# Redesigning a minibinder against ribosomal protein bS6

The target is the small ribosomal subunit protein bS6 from Aquificota.

Target sequence: MRYYELVFVLKPTLTEEEISSKVESVQSLITSNGGEIYNFEKWGRKELAYPIQNFNSGYYFIINFKTENYELPSKLEYNLRLDEDVIRFLAFKTKPPKKEEVKEETSAEKVEAAE

Starting binder sequence: SREELMDEGRRALIRYFVARTLGAPPEAFLEAAREFFRIPFFRSFSPAERAEIFDDLVEIVENPPQFSPEYIRLLKEAFREQ

Modelled complex:
Amino acid sequence: MRYYELVFVLKPTLTEEEISSKVESVQSLITSNGGEIYNFEKWGRKELAYPIQNFNSGYYFIINFKTENYELPSKLEYNLRLDEDVIRFLAFKTKPPKKEEVKEETSAEKVEAAE
Amino acid sequence: SREELMDEGRRALIRYFVARTLGAPPEAFLEAAREFFRIPFFRSFSPAERAEIFDDLVEIVENPPQFSPEYIRLLKEAFREQ
Repeated sequence: MRYYELVFVLKPTLTEEEISSKVESVQSLITSNGGEIYNFEKWGRKELAYPIQNFNSGYYFIINFKTENYELPSKLEYNLRLDEDVIRFLAFKTKPPKKEEVKEETSAEKVEAAE
Repeated sequence: SREELMDEGRRALIRYFVARTLGAPPEAFLEAAREFFRIPFFRSFSPAERAEIFDDLVEIVENPPQFSPEYIRLLKEAFREQ
């Protein structure tokens, strides 16, 4: 089991409907290929450190997923590279959330501390 | 929950770094990396914790074709200057 984070940036010219459709298609690509999404964040419109395709801003999204399909990040990036509305993207390996990683041991420690 | 706050802070810093640097040309990448290592929140971490965050950034930046191979040298340069 590996944990990943996808950061992707959409053109600022997209409508809310176009954004929702694009985000949903990215989420479906992950889940259809053996990924489990456990966090999704909308950061809104952010200024870029430098212009991309003459855009000075973009809509930022974060998806955290876990998978046993270790080719999923590469497939995800391949599809995003072909998408004209996605101006930047990166999928990278992350550490498991500490709550998930420690839940069995932490439960034992919490019970002991409460006594 | 100091540990939980530190973990959330490290993730937020990494996300901020990626958001600022992804797709940047070399000069913009170097300047963004320099700014990142000067952020008061980043500097509030211990030296050992900052080294761990740096190692995480190196692993991310070593992920071609999203980053140029020379970006490792730029990241190291920015980190050494702090």

All structures and outcomes described here are predicted by a model, and none is an experimental measurement.

## Candidate 1

Two replacements in the starting binder, Glu4 to Leu and Gln66 to Leu, give a candidate that ranks worse. Originally, Glu4 grazes target Lys99, and the loop residue Gln66 rests on target Phe89 and Leu90. Leucine might seem to suit that hydrophobic pair, but the candidate has no reliable predicted pose to explain the result. The starting design remains the parent, the best design so far, from which each new candidate is made.

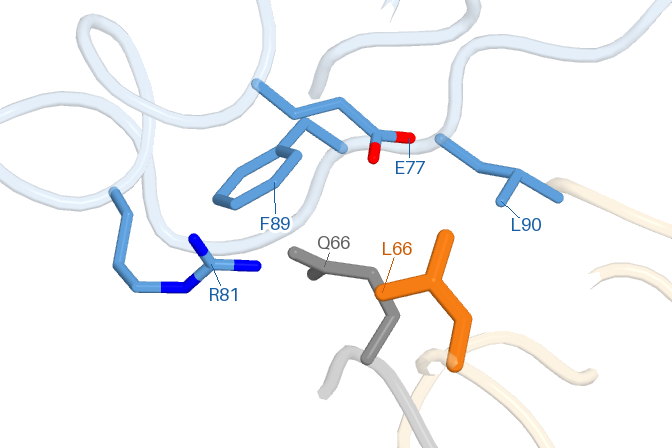
Gln66 to Leu beside target Phe89 and Leu90, with the old side chain in gray, the new one in orange and target residues in blue. The close-ups each come from a single predicted structure, whose polar contacts are dashed; the text follows the consensus of the predictions, so the two can differ.

## Candidate 2

With Glu4 to Lys, Leu22 to Ile and Phe67 to Trp, the design scores below the parent. The parent's Leu22 lies against target Arg88, Phe89 and Leu90, and its Phe67 also meets Leu90. Branching nearer the backbone or a larger ring may fit this strand poorly, though the new contacts are uncertain.

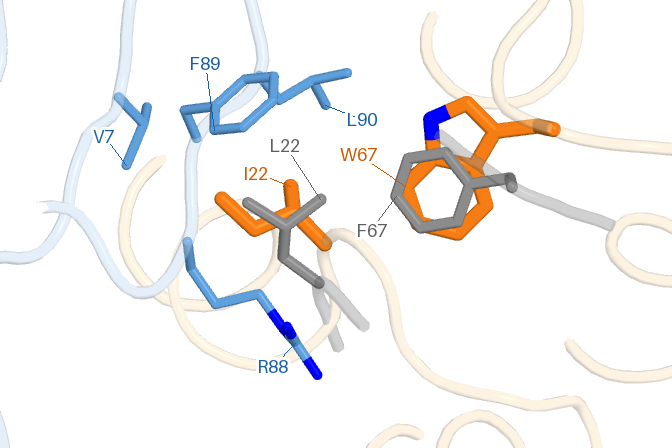
Leu22 to Ile and Phe67 to Trp, with target Val7, Arg88, Phe89 and Leu90.

## Candidate 3

The predicted effect of Arg15 to Leu with Asp56 to Arg is negative. Arg15, on the binder's first helix, forms salt bridges with target Glu5 and Glu41, hydrogen-bonds to Asn64 and lies against Trp43 and Ile62. Leucine cannot supply the polar interactions, and Arg56 may bring a like charge toward target Lys95. No dependable pose emerges.

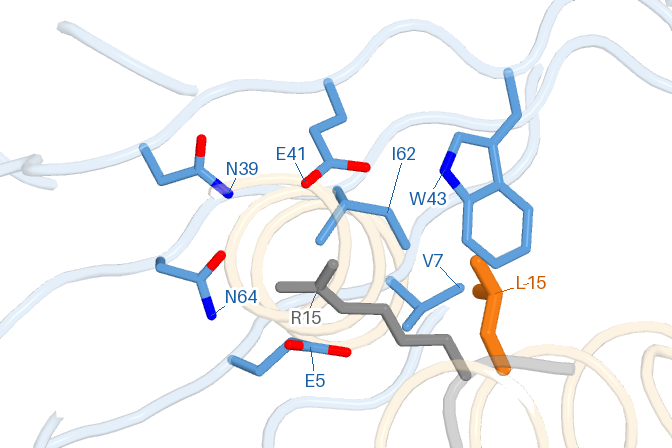
Arg15 to Leu, overlaid on the parent's pose near target Glu5, Glu41 and Trp43.

## Candidate 4

A candidate carrying Ile14 to Phe and Leu22 to Arg is expected to be a weaker binder. In the parent, Ile14 sits against target Phe92, where an added ring could be crowded. Arginine at 22 may also be repelled by target Arg88. Both are inferences, since the candidate's placement is uncertain.

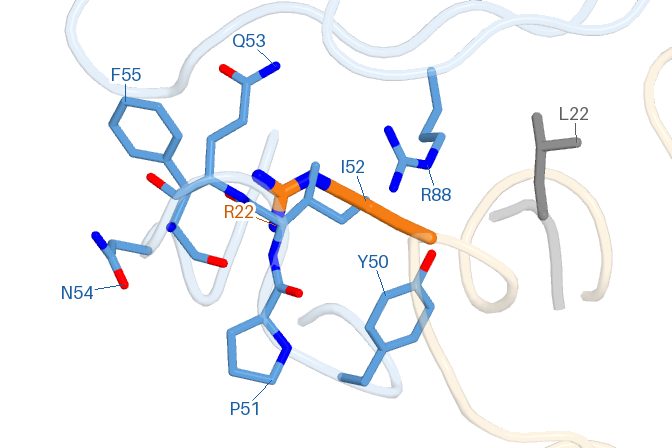
Leu22 to Arg, overlaid on the parent's pose near target Tyr50 and Arg88.

## Candidate 5

Combining Arg20 to Trp with Pro25 to Phe lowers predicted affinity. The original residues meet a target loop, Arg20 at Ala49 and Pro25 at Tyr50. The candidate finds no convincing pose, perhaps because bulky rings fit badly here or because the binder's loop loses proline's rigidity.

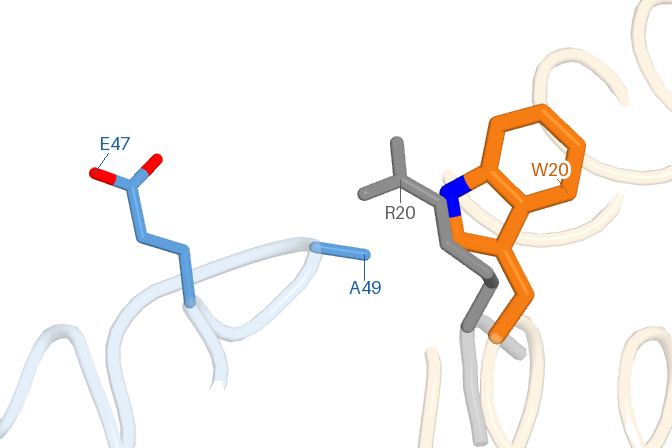
Arg20 to Trp beside target Glu47 and Ala49.

## Candidate 6

The pairing of Ile14 to Ala and Arg15 to Tyr ranks worse. Alanine removes most of the side chain that meets target Phe92, and tyrosine has no positive charge for target Glu5 and Glu41. Either loss could explain why the complex is poorly defined.

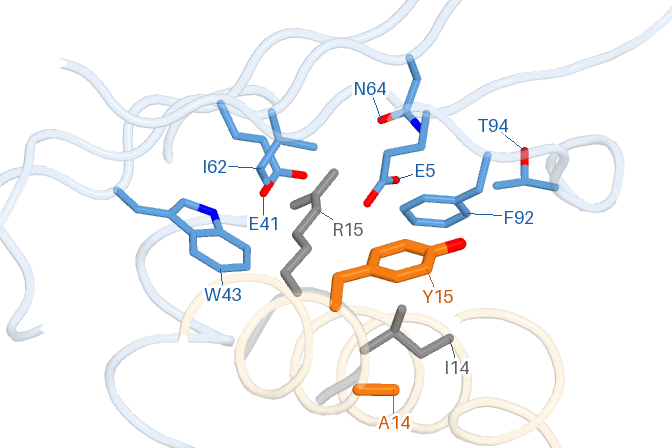
Arg15 to Tyr and Ile14 to Ala, with target Glu5, Glu41, Trp43 and Phe92.

## Candidate 7

This candidate makes Glu3 to Asp, Arg10 to His and Pro25 to Lys, and it scores below the parent. Its contacts cannot be assigned reliably. Shorter aspartate may strain the salt bridge from Glu3 to target Lys98, and lysine removes the proline ring lying on target Tyr50. Binder Arg10 has no consistent contact to lose.

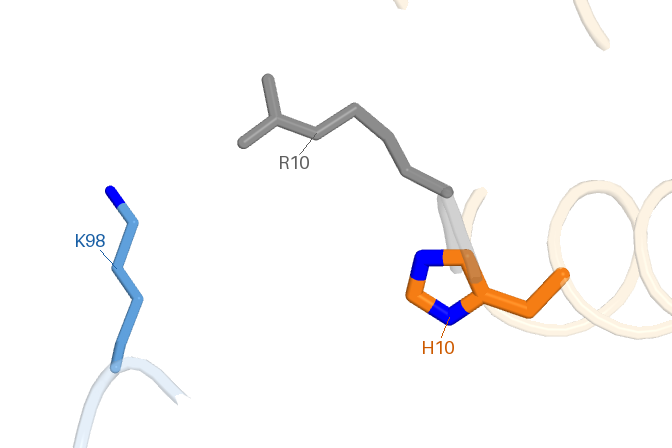
Arg10 to His, overlaid on the parent's pose with target Lys98.

## Candidate 8

Predicted affinity is lower after Arg15 to Asp and Asp56 to Gln. The parent's Asp56 only brushes target Lys95, whereas Arg15 pairs with target Glu5 and Glu41. An aspartate facing those acids would probably be repelled, although no trustworthy pose shows this.

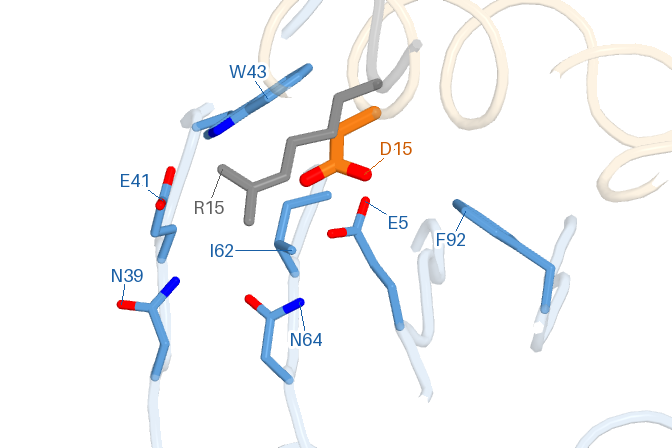
Arg15 to Asp, overlaid on the parent's pose near target Glu5, Glu41 and Asn64.

## Candidate 9

Gly23 to Trp and Ile60 to Leu together have a negative predicted effect. In the parent, the Gly23 backbone hydrogen-bonds to target Tyr50, and Ile60 contacts target Phe92. Glycine permits turns that other residues resist, so tryptophan may distort the binder's loop. The new arrangement is too uncertain to separate this from the change at 60.

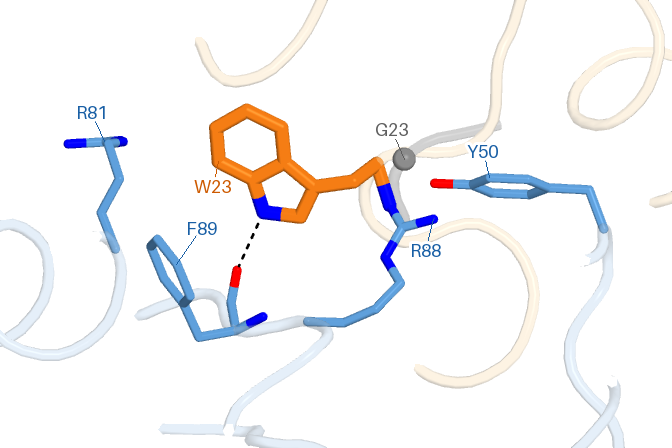
Gly23 to Trp, with target Tyr50, Arg81, Arg88 and Phe89.

## Candidate 10

Gly23 to Phe with Ala24 to Leu is expected to give a weaker binder. Both original residues form backbone hydrogen bonds with target Tyr50, and Ala24 also nestles against it. The candidate cannot be placed with confidence, which is consistent with a turn that prefers small side chains.

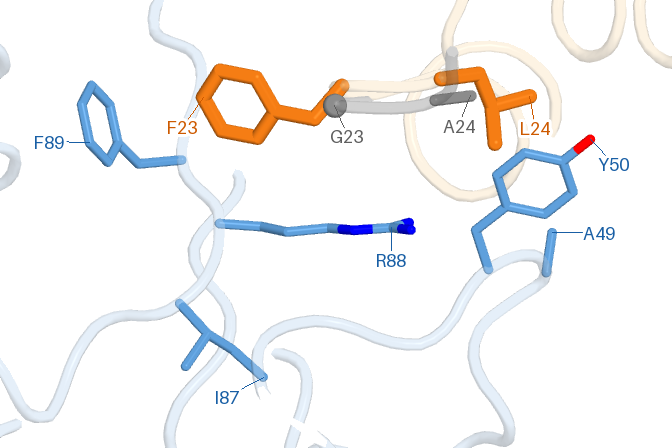
Gly23 to Phe and Ala24 to Leu near target Ala49, Tyr50 and Arg88.

## Candidate 11

With Leu22 to Met and Asp56 to Glu, the design ranks far better and becomes the parent. Met22 keeps leucine's contacts with target Arg88, Phe89 and Leu90 and its backbone hydrogen bond to Tyr50, and it also reaches Val7. Glu56 lies against target Lys95, which aspartate only grazes. Longer, flexible side chains plausibly fill both sites better, but their contributions are not separated.

Elsewhere, binder Arg11 gains contact with target Pro97 and Glu101. Binder Asp7 trades its salt bridge with target Lys98 for a hydrogen bond to that residue's backbone, and binder Ala19 loses its backbone hydrogen bond to target Tyr60.

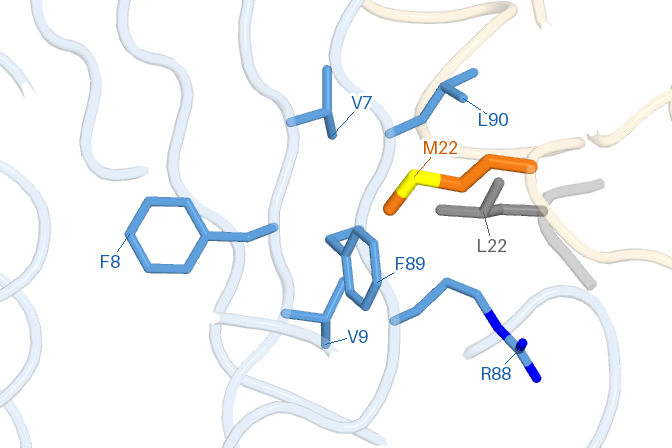
Leu22 to Met among target Val7, Arg88, Phe89 and Leu90.

## Candidate 12

Tyr16 to Phe, Met22 to Leu and Glu56 to Asp yield a candidate that scores far below the parent. The parent's Tyr16 contacts target Trp43, Ala108, Val111 and Glu112, and hydrogen-bonds to Glu112. Phenylalanine lacks the hydroxyl and only skims Trp43, while Leu22 loses target Val7 and the bond to Tyr50.

The binder shifts, giving up interactions of its Glu3 and Asp7 with target Lys98. Asp56 does form a salt bridge with target Lys95, showing that an attractive new contact can accompany a poorer design.

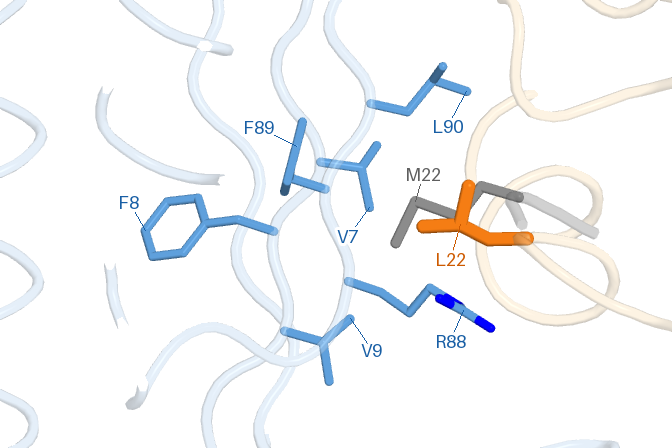
Met22 to Leu among target Val7, Arg88, Phe89 and Leu90.

## Candidate 13

The predicted effect of Tyr16 to Glu and Ile60 to Gln is strongly negative. Glutamate removes the ring that meets target Trp43 and Val111, and it could repel Glu112. Glutamine puts a polar amide where isoleucine meets target Phe92. With no settled pose, lost hydrophobic packing is only a plausible explanation.

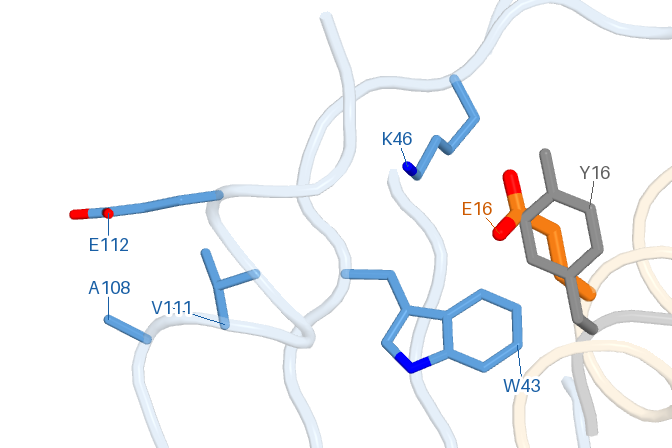
Tyr16 to Glu beside target Trp43, Val111 and Glu112.

## Candidate 14

Predicted affinity is much lower with Tyr16 to Phe, Arg20 to Gly and Glu56 to Tyr. In the parent, Tyr16 hydrogen-bonds to target Glu112, and Arg20 to the backbone of target Glu47. The replacements probably forfeit those bonds, glycine may loosen the helix, and tyrosine may fit poorly by target Lys95. The resulting placement is unresolved.

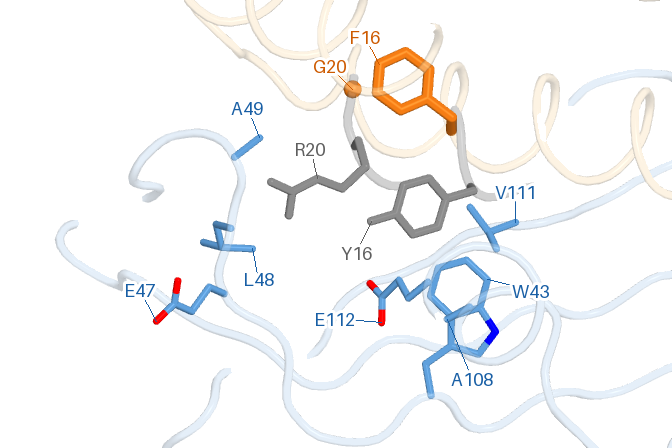
Tyr16 to Phe and Arg20 to Gly, overlaid on the parent's pose near target Trp43, Glu47 and Glu112.

## Candidate 15

A candidate carrying Glu31 to Arg, Ile39 to Leu and Glu77 to Gln is expected to be a stronger binder, and all three replacements pass into the parent. The contacts do not explain the gain. Arg31 makes only a glancing new contact with target Ala49, Leu39 touches target Val111 less than isoleucine does, and binder position 77 has no steady partner before or after. The binder's less negative charge might contribute.

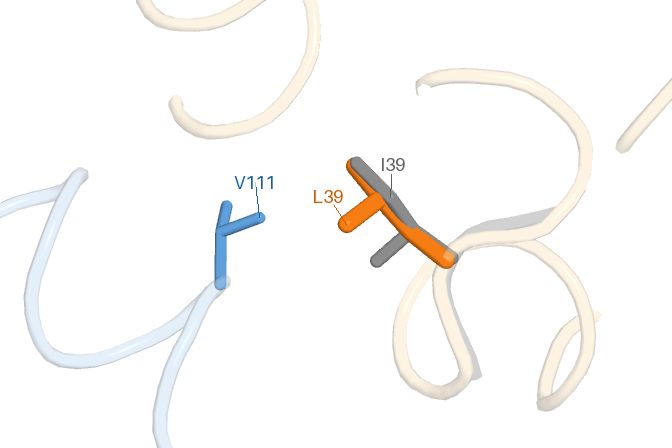
Ile39 to Leu beside target Val111.

## Candidate 16

Arg15 to Met combined with Ala24 to Arg ranks far worse. In this parent, Arg15 pairs with target Glu5, Glu41 and Glu101 and hydrogen-bonds to Asn64 and Ser107. Methionine would relieve a close approach to the like charge of target Lys103, but it cannot sustain that network. Arg24 may also crowd target Tyr50, though the modelled complex is too uncertain to tell.

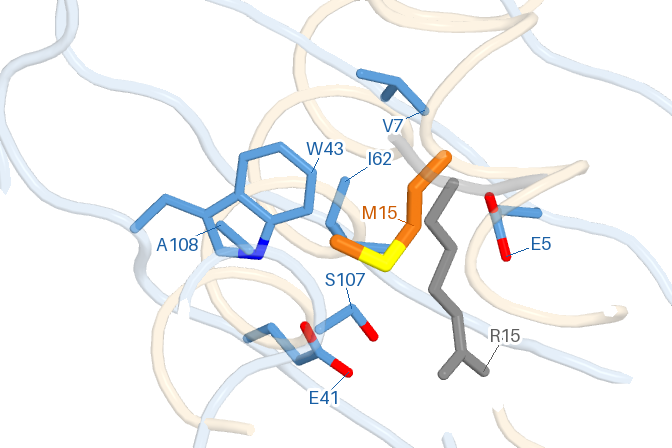
Arg15 to Met, overlaid on the parent's pose near target Glu5, Glu41 and Ser107.

## Candidate 17

After Glu3 to Gln and Arg31 to Val, the design scores far below the parent and lacks a reliable pose. Neutral glutamine cannot keep the salt bridge from Glu3 to target Lys98. Arg31 has little contact to lose, but valine favors helices less and may unsettle the binder's second helix.

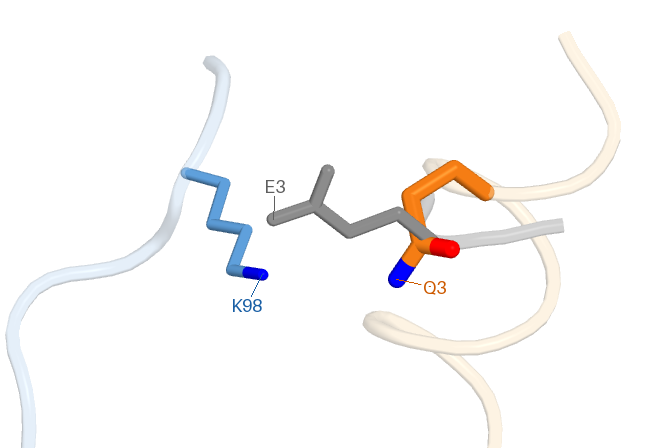
Glu3 to Gln, overlaid on the parent's pose beside target Lys98.

## Candidate 18

Pro64 to Ser and Phe79 to Tyr have a positive predicted effect, and this candidate becomes the parent. Ser64 rests against target Leu90, whereas proline has no lasting target contact. Freeing the backbone from proline's ring may let the binder's loop settle there. Neither residue at 79 engages the target steadily, although an effect through the binder's fold is possible.

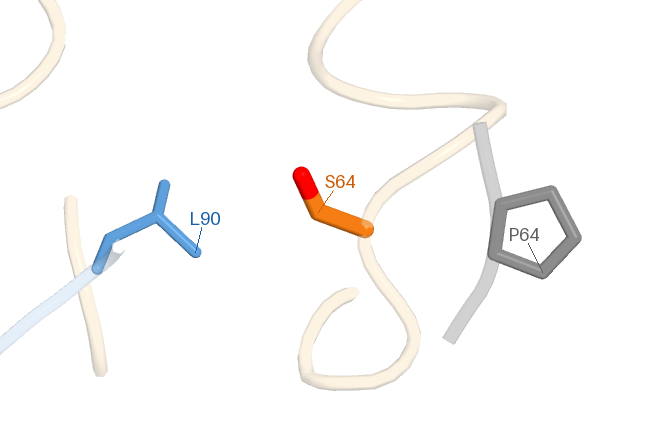
Pro64 to Ser beside target Leu90.

## Candidate 19

Arg11 to Lys with Leu39 to Tyr is expected to give a much weaker binder. Arg11 lies along target Pro97 and Glu101 and forms a salt bridge with the latter. Lysine keeps the charge but only brushes Pro97, suggesting that arginine's reach and broad guanidinium group matter.

Tyr39 also loses leucine's faint contact with target Val111 and may share responsibility. The binder shifts, and its Asp7, Ala12 and Leu13 lose interactions with target Lys98, Ser107 and Val111, respectively. The parent is retained.

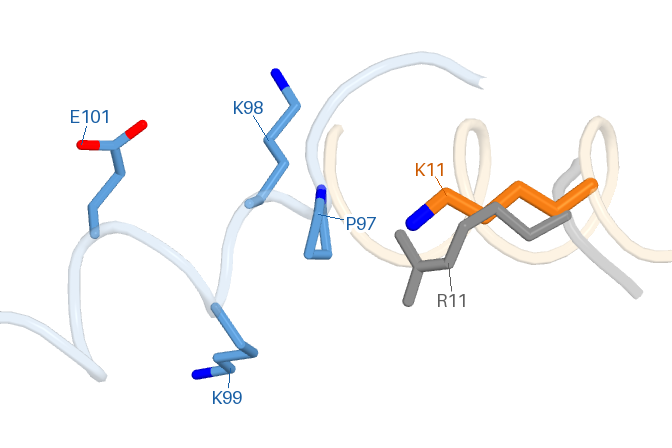
Arg11 to Lys near target Pro97, Lys98 and Glu101.

## The resulting design

Candidate 18 is the best overall and ranks far better than the start. It carries Leu22 to Met, Glu31 to Arg, Ile39 to Leu, Asp56 to Glu, Pro64 to Ser, Glu77 to Gln and Phe79 to Tyr.

Final binder sequence: SREELMDEGRRALIRYFVARTMGAPPEAFLRAAREFFRLPFFRSFSPAERAEIFDELVEIVENSPQFSPEYIRLLKQAYREQ

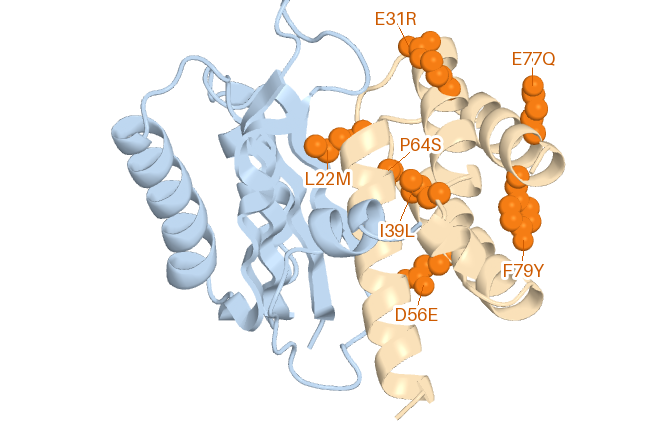
The final complex, with the target in pale blue, the binder in pale orange and side chains that differ from the start as orange spheres.

## What the target asks of a binder

Every candidate combines replacements, so preferences at single positions are inferences. The predictions favor an interface carried by the binder's first helix and the loop after it. Along that helix, they favor Glu3 for target Lys98, Arg11 for target Glu101, and Arg15 for the acidic cluster of target Glu5, Glu41 and Glu101. Tyr16 offers a ring to target Trp43 and Val111 and a hydroxyl to Glu112.

The target's hydrophobic strand residues Val7, Leu90 and Phe92 are matched by the binder's nonpolar Ile14, Val18, Met22 and Ile60, with flexible methionine preferred at 22. The compact binder residues Gly23, Ala24 and Pro25 fit against target Tyr50. Toward the edges, binder Glu56 at target Lys95 and binder Ser64 at target Leu90 accompany higher predicted affinity.

The predictions disfavor removing or reversing the charge at binder position 15, shortening or neutralizing Glu3, dropping the Tyr16 hydroxyl and adding bulk at positions 23 to 25. Even conservative replacements, such as lysine for Arg11, call for caution where a contact appears to depend on reach and shape.